# Fitting an antibody to a DUF3892 protein

This site on the DUF3892 domain-containing protein of Blastochloris viridis posed a mixed chemical problem. An antibody Fv had to cover a chain terminus, a cluster of aromatic side chains and the polar end of a helix. Every effect on binding described here, like every structure, was computed rather than measured.

Target sequence: MAEYQVTHIRLSNGTTHQHITQLAIGGQWYTRQQVVDFIRSGHSFYTQVYGGSKTYLKVVDATPPYVQTFANNTPTDNLLSLPKAA

Starting Fv: VH: EVQLLESGGGLEQPGGSLRLSCVVSGFTLSDYDVNWVRQAPGKGLEWVAIIFLINGAKYHADSVKGRFTISRDDSKNTLFLQMNNLRAEDTAVYYCTTREVKHGPYKRVFWGQGTLVTVSS VL: DIVMTQSPLSLPVSPGEPASISCRSTQSLQNPENNLLDWYLQKPGQSPQLLIYLASNRASGVPDRFSGSGSGTYFTLKISRVEAEDFGVYYCVQIKEPPYTFGQGTKLEIK

The predicted pose of the binder on its target:
Amino acid sequence: MAEYQVTHIRLSNGTTHQHITQLAIGGQWYTRQQVVDFIRSGHSFYTQVYGGSKTYLKVVDATPPYVQTFANNTPTDNLLSLPKAA
Amino acid sequence: EVQLLESGGGLEQPGGSLRLSCVVSGFTLSDYDVNWVRQAPGKGLEWVAIIFLINGAKYHADSVKGRFTISRDDSKNTLFLQMNNLRAEDTAVYYCTTREVKHGPYKRVFWGQGTLVTVSS
Amino acid sequence: DIVMTQSPLSLPVSPGEPASISCRSTQSLQNPENNLLDWYLQKPGQSPQLLIYLASNRASGVPDRFSGSGSGTYFTLKISRVEAEDFGVYYCVQIKEPPYTFGQGTKLEIK
């Protein structure tokens, strides 16, 4: 499996991880549910600040499920800090 | 019915070239990661190359890097392995294999029947 | 490269007996929470067939007598009662990162 960098997010009406509706990977947009399915299938996704460490996405098992970055089993805001597209 | 059909194997001399093809049917190749895996006679399995679907990235085993190139043409449901500067140690059955990336939690993995490549003086 | 080591390399067993095959990696295969290891069976004269994906999930059509377990660097494939159709060579493969690497194979053979 490859590791894929998330570079941008889209949000619905809100500012939390549950409001992330799409993620940009490899120059293409994927829905939150697609990324959830990819992670559950064994693929890995990360955020990386310029010159920094990778911080991996995990699925948060909610209704509907969503994604959030974690470091040492602690949730982080790295995903929400990405550039946001309209 | 799912089918992966390799072709293009045969006998070649050291330094020669072959192009392997794998034509798929019964599924949409554009939903899958694509790989080549080889097995020398009487030996175990050795991974050769992959194209990851999501970012299109290609990786090759160190033993073939610079000599072999994996490619895909999703409009023709076909993947390829261009094999240049062949060596005796490249003698093997070559399998194409695909792994589902899209479409939920179902993990479909398909393998072809293999095509024999023999590299001998 | 991640090295995969299988044990045993040959496993004679009578039909109806249990079988257990282990696979050890030189690095953790967990990333971030999935264990990126698959198990294959190759019967004589055939292509490899997926048995277990992501360490513990049975592939479609695989009987429930096959089970996979383990995490990190140590993994086990178990057959609760070996059937005639189970004989062949079993391979583990790490799919965490290229180059993907197989174990040496375990030949399950009639005792």

HC and LC mark the antibody's heavy and light chains, each numbered sequentially. Each mutant was compared with the reference, the best design up to that point.

## The target's N-terminus and Lys58

HC Lys102→Ile with LC Ile95→Tyr gave a predicted loss. LC Ile95 had rested against target Met1 and hydrogen-bonded to it backbone to backbone, while HC Lys102 had only grazed target Phe38. The mutant could not be placed reliably, leaving the cause unclear.

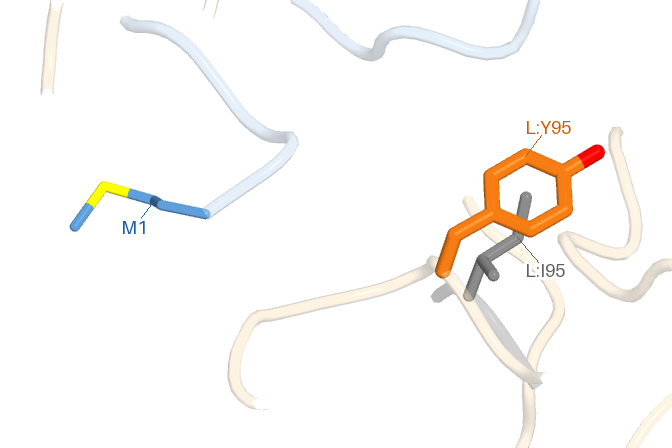
LC Ile95→Tyr beside target Met1, with the old side chain gray, the new one orange and the target blue. In every panel, a dashed line is a polar contact in that particular model; the text follows the consensus of the predictions, so the two can differ.

HC Leu53→Val with LC Glu33→Asp outperformed the starting design in silico and became the reference. The shorter LC Asp33 kept the salt bridge to target Lys58, and neither residue at HC 53 made steady contact. Target His43 lost HC Val101 but gained packing from HC Phe52 and a hydrogen bond from HC Asp33, so the benefit may have been indirect.

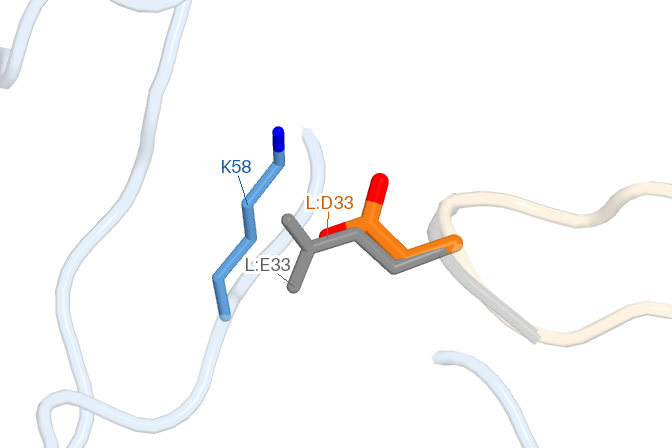
LC Glu33→Asp beside target Lys58.

## The helix end and neighbouring strand

HC Glu100→Gly with HC Gly104→Ser was predicted to be tolerated, with no clear change, so the reference stood. Neither position engaged the target much before or after, and HC Pro105 took over from HC Lys107 against target Ser41.

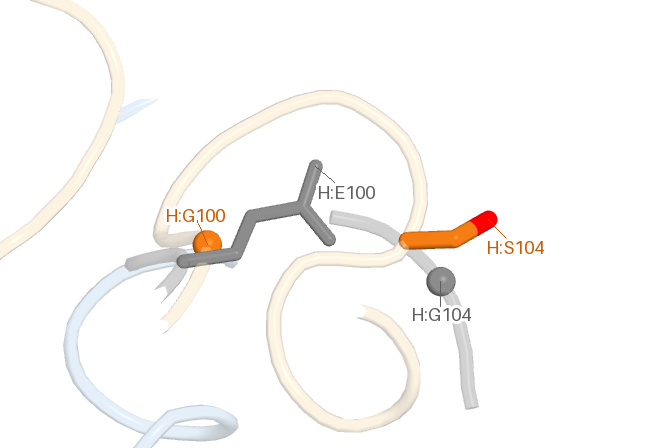
HC Glu100→Gly and HC Gly104→Ser, with no target residue near enough to draw.

Pairing HC Gly104→Ser with HC Lys107→Leu brought a predicted gain, and both were carried forward. Leucine kept the packing on target Ser41, the new serine made no steady contact, and LC Asn31 regained a hydrogen bond to target Ser44. An uncharged side chain may have been cheaper to bury than lysine, though leucine was never tested alone.

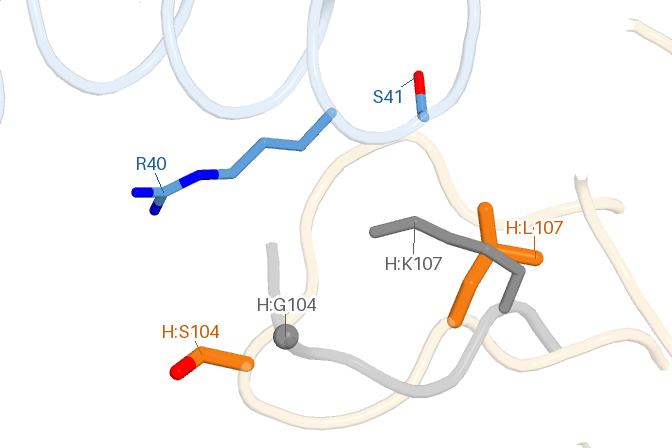
HC Lys107→Leu and HC Gly104→Ser near target Arg40 and Ser41.

HC Arg99→Ile with LC Asn31→Ile was predicted to be severely damaging. The arginine had packed against target Met1 and hydrogen-bonded to the backbone of target Ser41, while the asparagine had bonded to target Glu3 and Ser44. Isoleucine side chains cannot form such bonds, but no dependable pose emerged to show which replacement mattered.

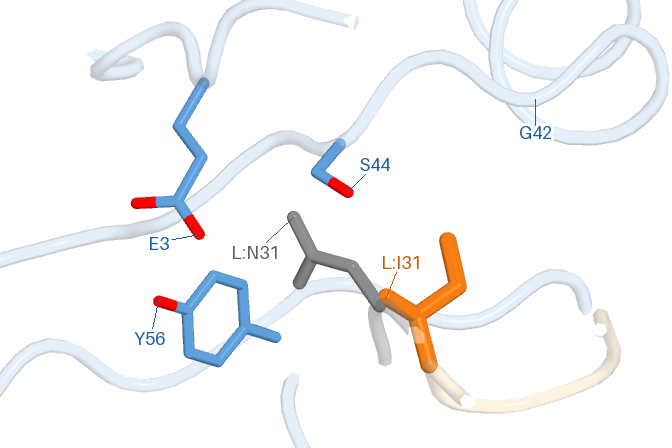
LC Asn31→Ile among target Glu3, Gly42, Ser44 and Tyr56.

## Around target Met1, His43 and Ser44

With HC Phe52→Ile and LC Pro98→Leu, the modelled interaction got much weaker. The phenylalanine had covered target Met1, Ala2 and His43, whereas isoleucine lay against target Tyr4. LC 98 stayed peripheral, but LC Leu36 and LC Ile95 lost their packing on Met1, suggesting a loosened hold on the terminus.

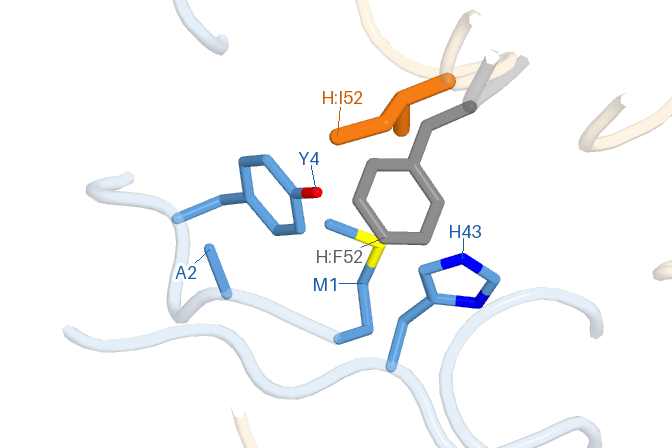
HC Phe52→Ile with target Met1, Ala2, Tyr4 and His43.

HC Glu100→Ile with LC Asn31→Thr was predicted to stabilize the complex, and this mutant became the reference. Threonine gave up the hydrogen bonds to target Glu3 and Ser44, and isoleucine made no steady contact. Amid other shifts, however, HC Ile54 gained target Ile25 and Tyr30, and HC Val101 moved from target Phe38 to Asp37. This repacking may have outweighed the lost bonds.

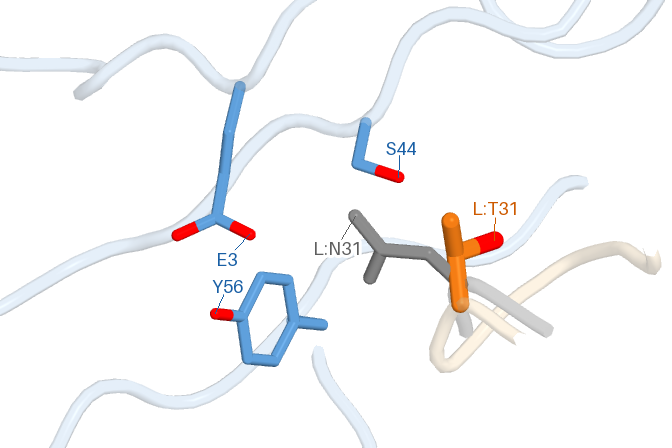
LC Asn31→Thr near target Glu3, Ser44 and Tyr56.

LC Pro32→Met with LC Ile95→Tyr produced a large predicted loss. Methionine met target Tyr56 as proline had. Tyrosine kept the backbone bond to target Met1 but lost the packing against it. Both mutants carrying LC Tyr95 had now fared poorly, hinting that its ring fitted less well than a branched aliphatic group.

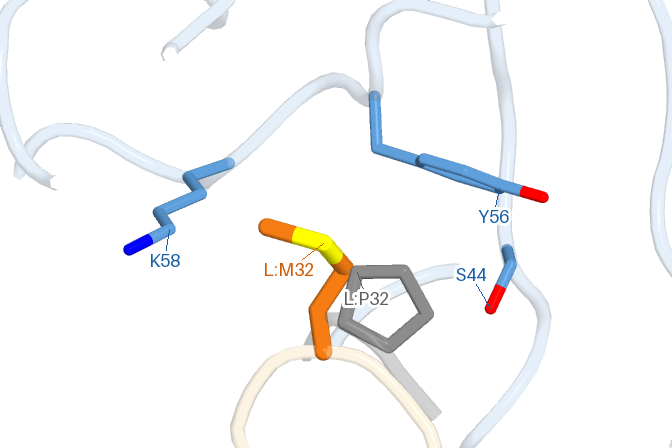
LC Pro32→Met near target Ser44, Tyr56 and Lys58.

HC Asp33→Thr with HC Phe52→Thr underperformed badly in silico. The aspartate's hydrogen bond to target His43 disappeared, as did the ring's packing on target Met1 and His43. The small threonines apparently could replace neither the carboxylate nor the broad aromatic face.

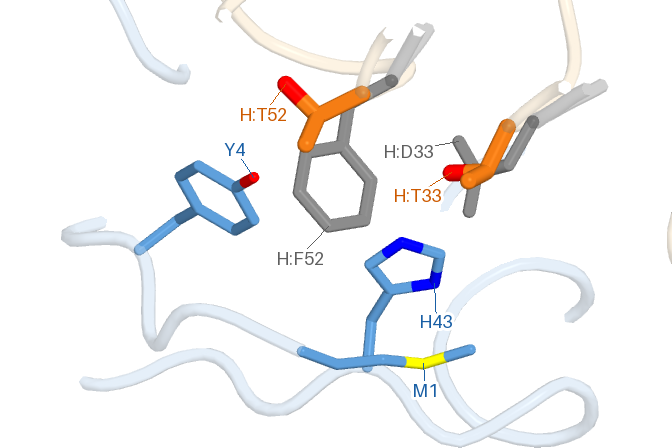
HC Phe52→Thr and HC Asp33→Thr with target Met1, Tyr4 and His43.

## Along the target helix

HC Ser104→Asp with HC Leu107→Met was predicted to destabilize the complex. Methionine still lay on target Ser41, and aspartate only brushed target Arg40, forming no salt bridge. HC His103 lost its backbone hydrogen bond to target Asp37, perhaps because the added negative charge disturbed the loop near that acid.

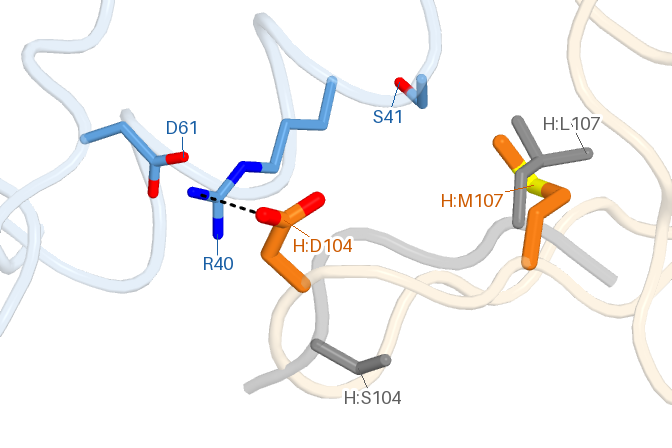
HC Leu107→Met and HC Ser104→Asp with target Arg40, Ser41 and Asp61.

Combining HC Val101→Met with LC Leu36→Val weakened the modelled interaction. Methionine retained target Asp37 and Arg40 but lost Ser41, and the shorter LC Val36 scarcely reached target Met1 and Gly42. A new hydrogen bond from LC Asp33 to target Ser44 seemingly did not repay the lost packing.

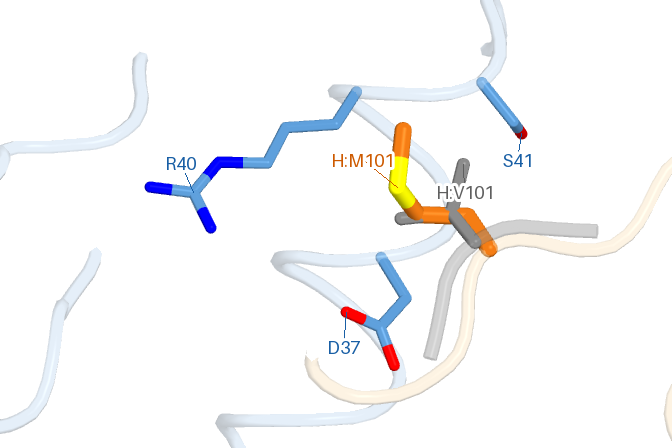
HC Val101→Met beside target Asp37, Arg40 and Ser41.

## CDR-H2 and the aromatic cluster

HC Phe52→Ile with LC Leu54→Ile underperformed in silico. This time HC Ile52 kept target His43, but it again missed target Met1. LC 54 skimmed target Arg40, Ser41 and Gly42 either way, making the missing ring the likelier cause.

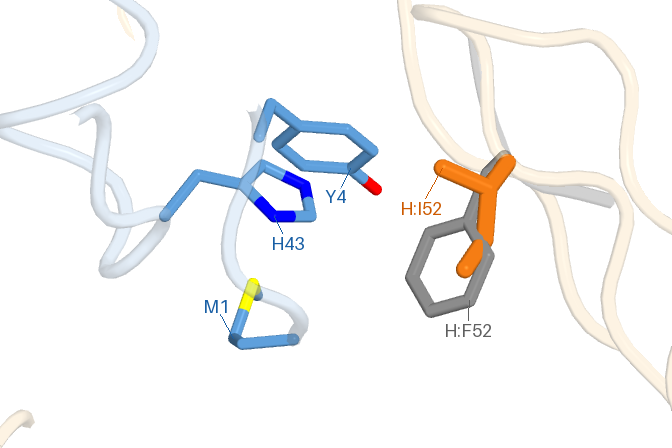
HC Phe52→Ile beside target Met1, Tyr4 and His43.

For HC Phe52→Asn with LC Thr31→Ala, the result was a predicted loss. The polar asparagine abandoned target Met1 and His43 and only grazed target Tyr4, while LC 31 remained marginal at target Ser44. Every mutant lacking HC Phe52 had fallen behind, whatever its partner replacement.

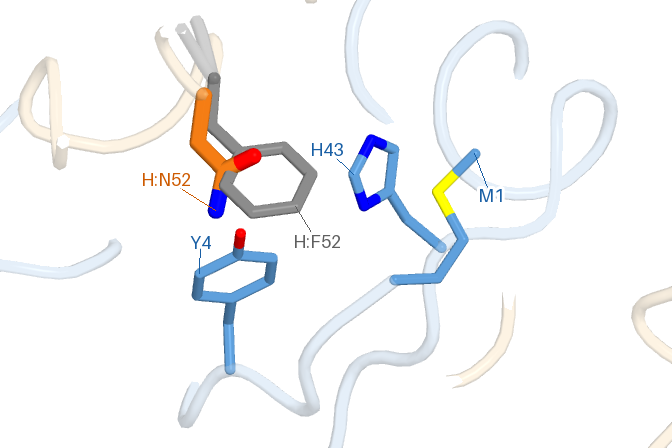
HC Phe52→Asn with target Met1, Tyr4 and His43.

HC Val53→Trp with HC Ile54→Leu was predicted to be strongly destabilizing. Valine had by now settled on target Phe38, and tryptophan spread further, onto target Tyr4, Tyr30 and His43. It hydrogen-bonded to that histidine, which lost HC Asp33 and HC Phe52. Leucine gained target Gly26 but surrendered Tyr30, Phe38 and Phae45. The new contacts seemed to displace better ones.

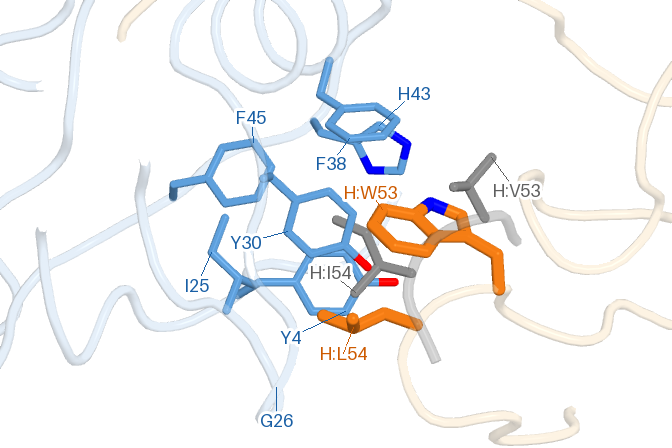
HC Ile54→Leu and HC Val53→Trp among target Tyr4, Ile25, Tyr30, Phe38, His43 and Phe45.

HC Asn55→Asp with HC His103→Leu was predicted to be damaging. Aspartate gained packing on target Tyr4, but leucine hardly reached target Gln33, where histidine had packed, and the backbone bond to target Asp37 vanished. A polar side chain may have suited this polar stretch of helix better.

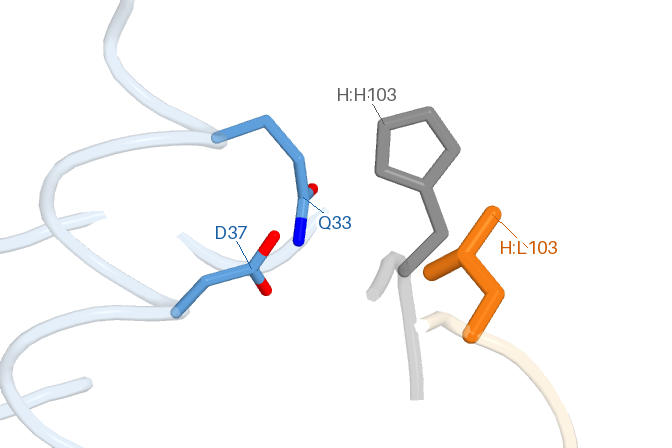
HC His103→Leu beside target Gln33 and Asp37.

After HC Asp33→Glu and HC Ile54→Tyr, the modelled interaction got far weaker. Glutamate still hydrogen-bonded to target His43, and tyrosine kept the aromatic cluster while losing target Ile25. Crowding by the larger side chains was possible, but the contacts did not explain so large a loss.

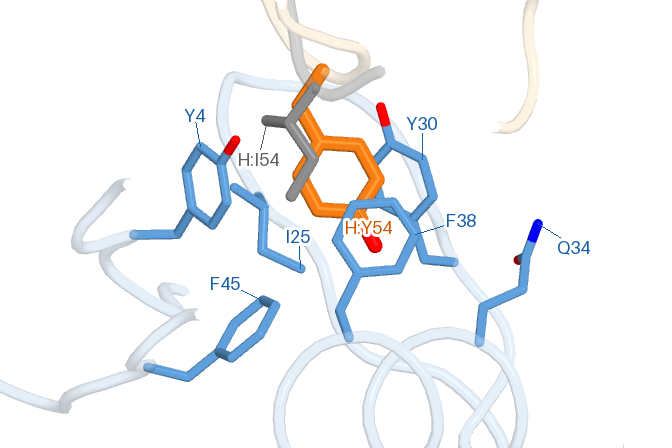
HC Ile54→Tyr among target Tyr4, Ile25, Tyr30, Gln34, Phe38 and Phe45.

HC Asp33→Thr with HC Asn55→Met gave a predicted loss. Methionine packed against target Tyr4 and Gly26, whereas asparagine had made only glancing contact. Threonine again forfeited the hydrogen bond to target His43, which may have mattered more.

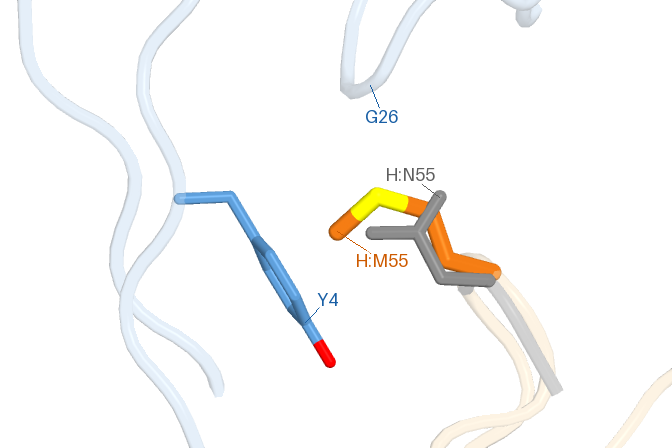
HC Asn55→Met beside target Tyr4 and Gly26.

## The whole interface

The best design carried HC Leu53→Val, Glu100→Ile, Gly104→Ser and Lys107→Leu, with LC Asn31→Thr and Glu33→Asp. It far outperformed the starting design in silico, and its interface was predicted with confidence.

Final Fv: VH: EVQLLESGGGLEQPGGSLRLSCVVSGFTLSDYDVNWVRQAPGKGLEWVAIIFVINGAKYHADSVKGRFTISRDDSKNTLFLQMNNLRAEDTAVYYCTTRIVKHSPYLRVFWGQGTLVTVSS VL: DIVMTQSPLSLPVSPGEPASISCRSTQSLQTPDNNLLDWYLQKPGQSPQLLIYLASNRASGVPDRFSGSGSGTYFTLKISRVEAEDFGVYYCVQIKEPPYTFGQGTKLEIK

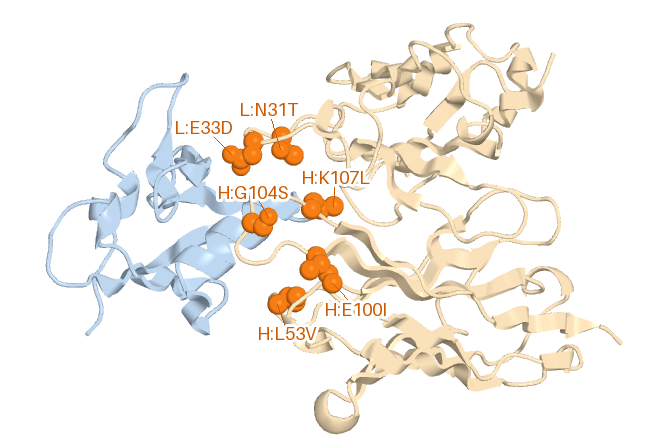
The final complex, with the target pale blue, the antibody pale orange and side chains that differ from the start as orange spheres.

Because replacements came in pairs, preferences at single positions remain inferences. The predictions favored an aromatic ring at HC 52 spanning target Met1 and His43, with a short carboxylate at HC 33 bonding to the histidine. They favored compact, β-branched hydrophobes at HC 53 and HC 54, against target Tyr4, Ile25, Tyr30, Phe38 and Phe45. Target Met1 was best enclosed by aliphatic LC Leu36 and LC Ile95, together with HC Arg99, which also bonded to the backbone of target Ser41.

Along the helix, the favored set was small HC Val101, polar HC His103 and uncharged HC Leu107. LC Asn34 and LC Tyr100 bonded to the target backbone but were never varied. The predictions argued against bulky rings at HC 53, HC 54 or LC 95, against an acid at HC 104, and against buying new contacts at the expense of those around target Met1 and His43.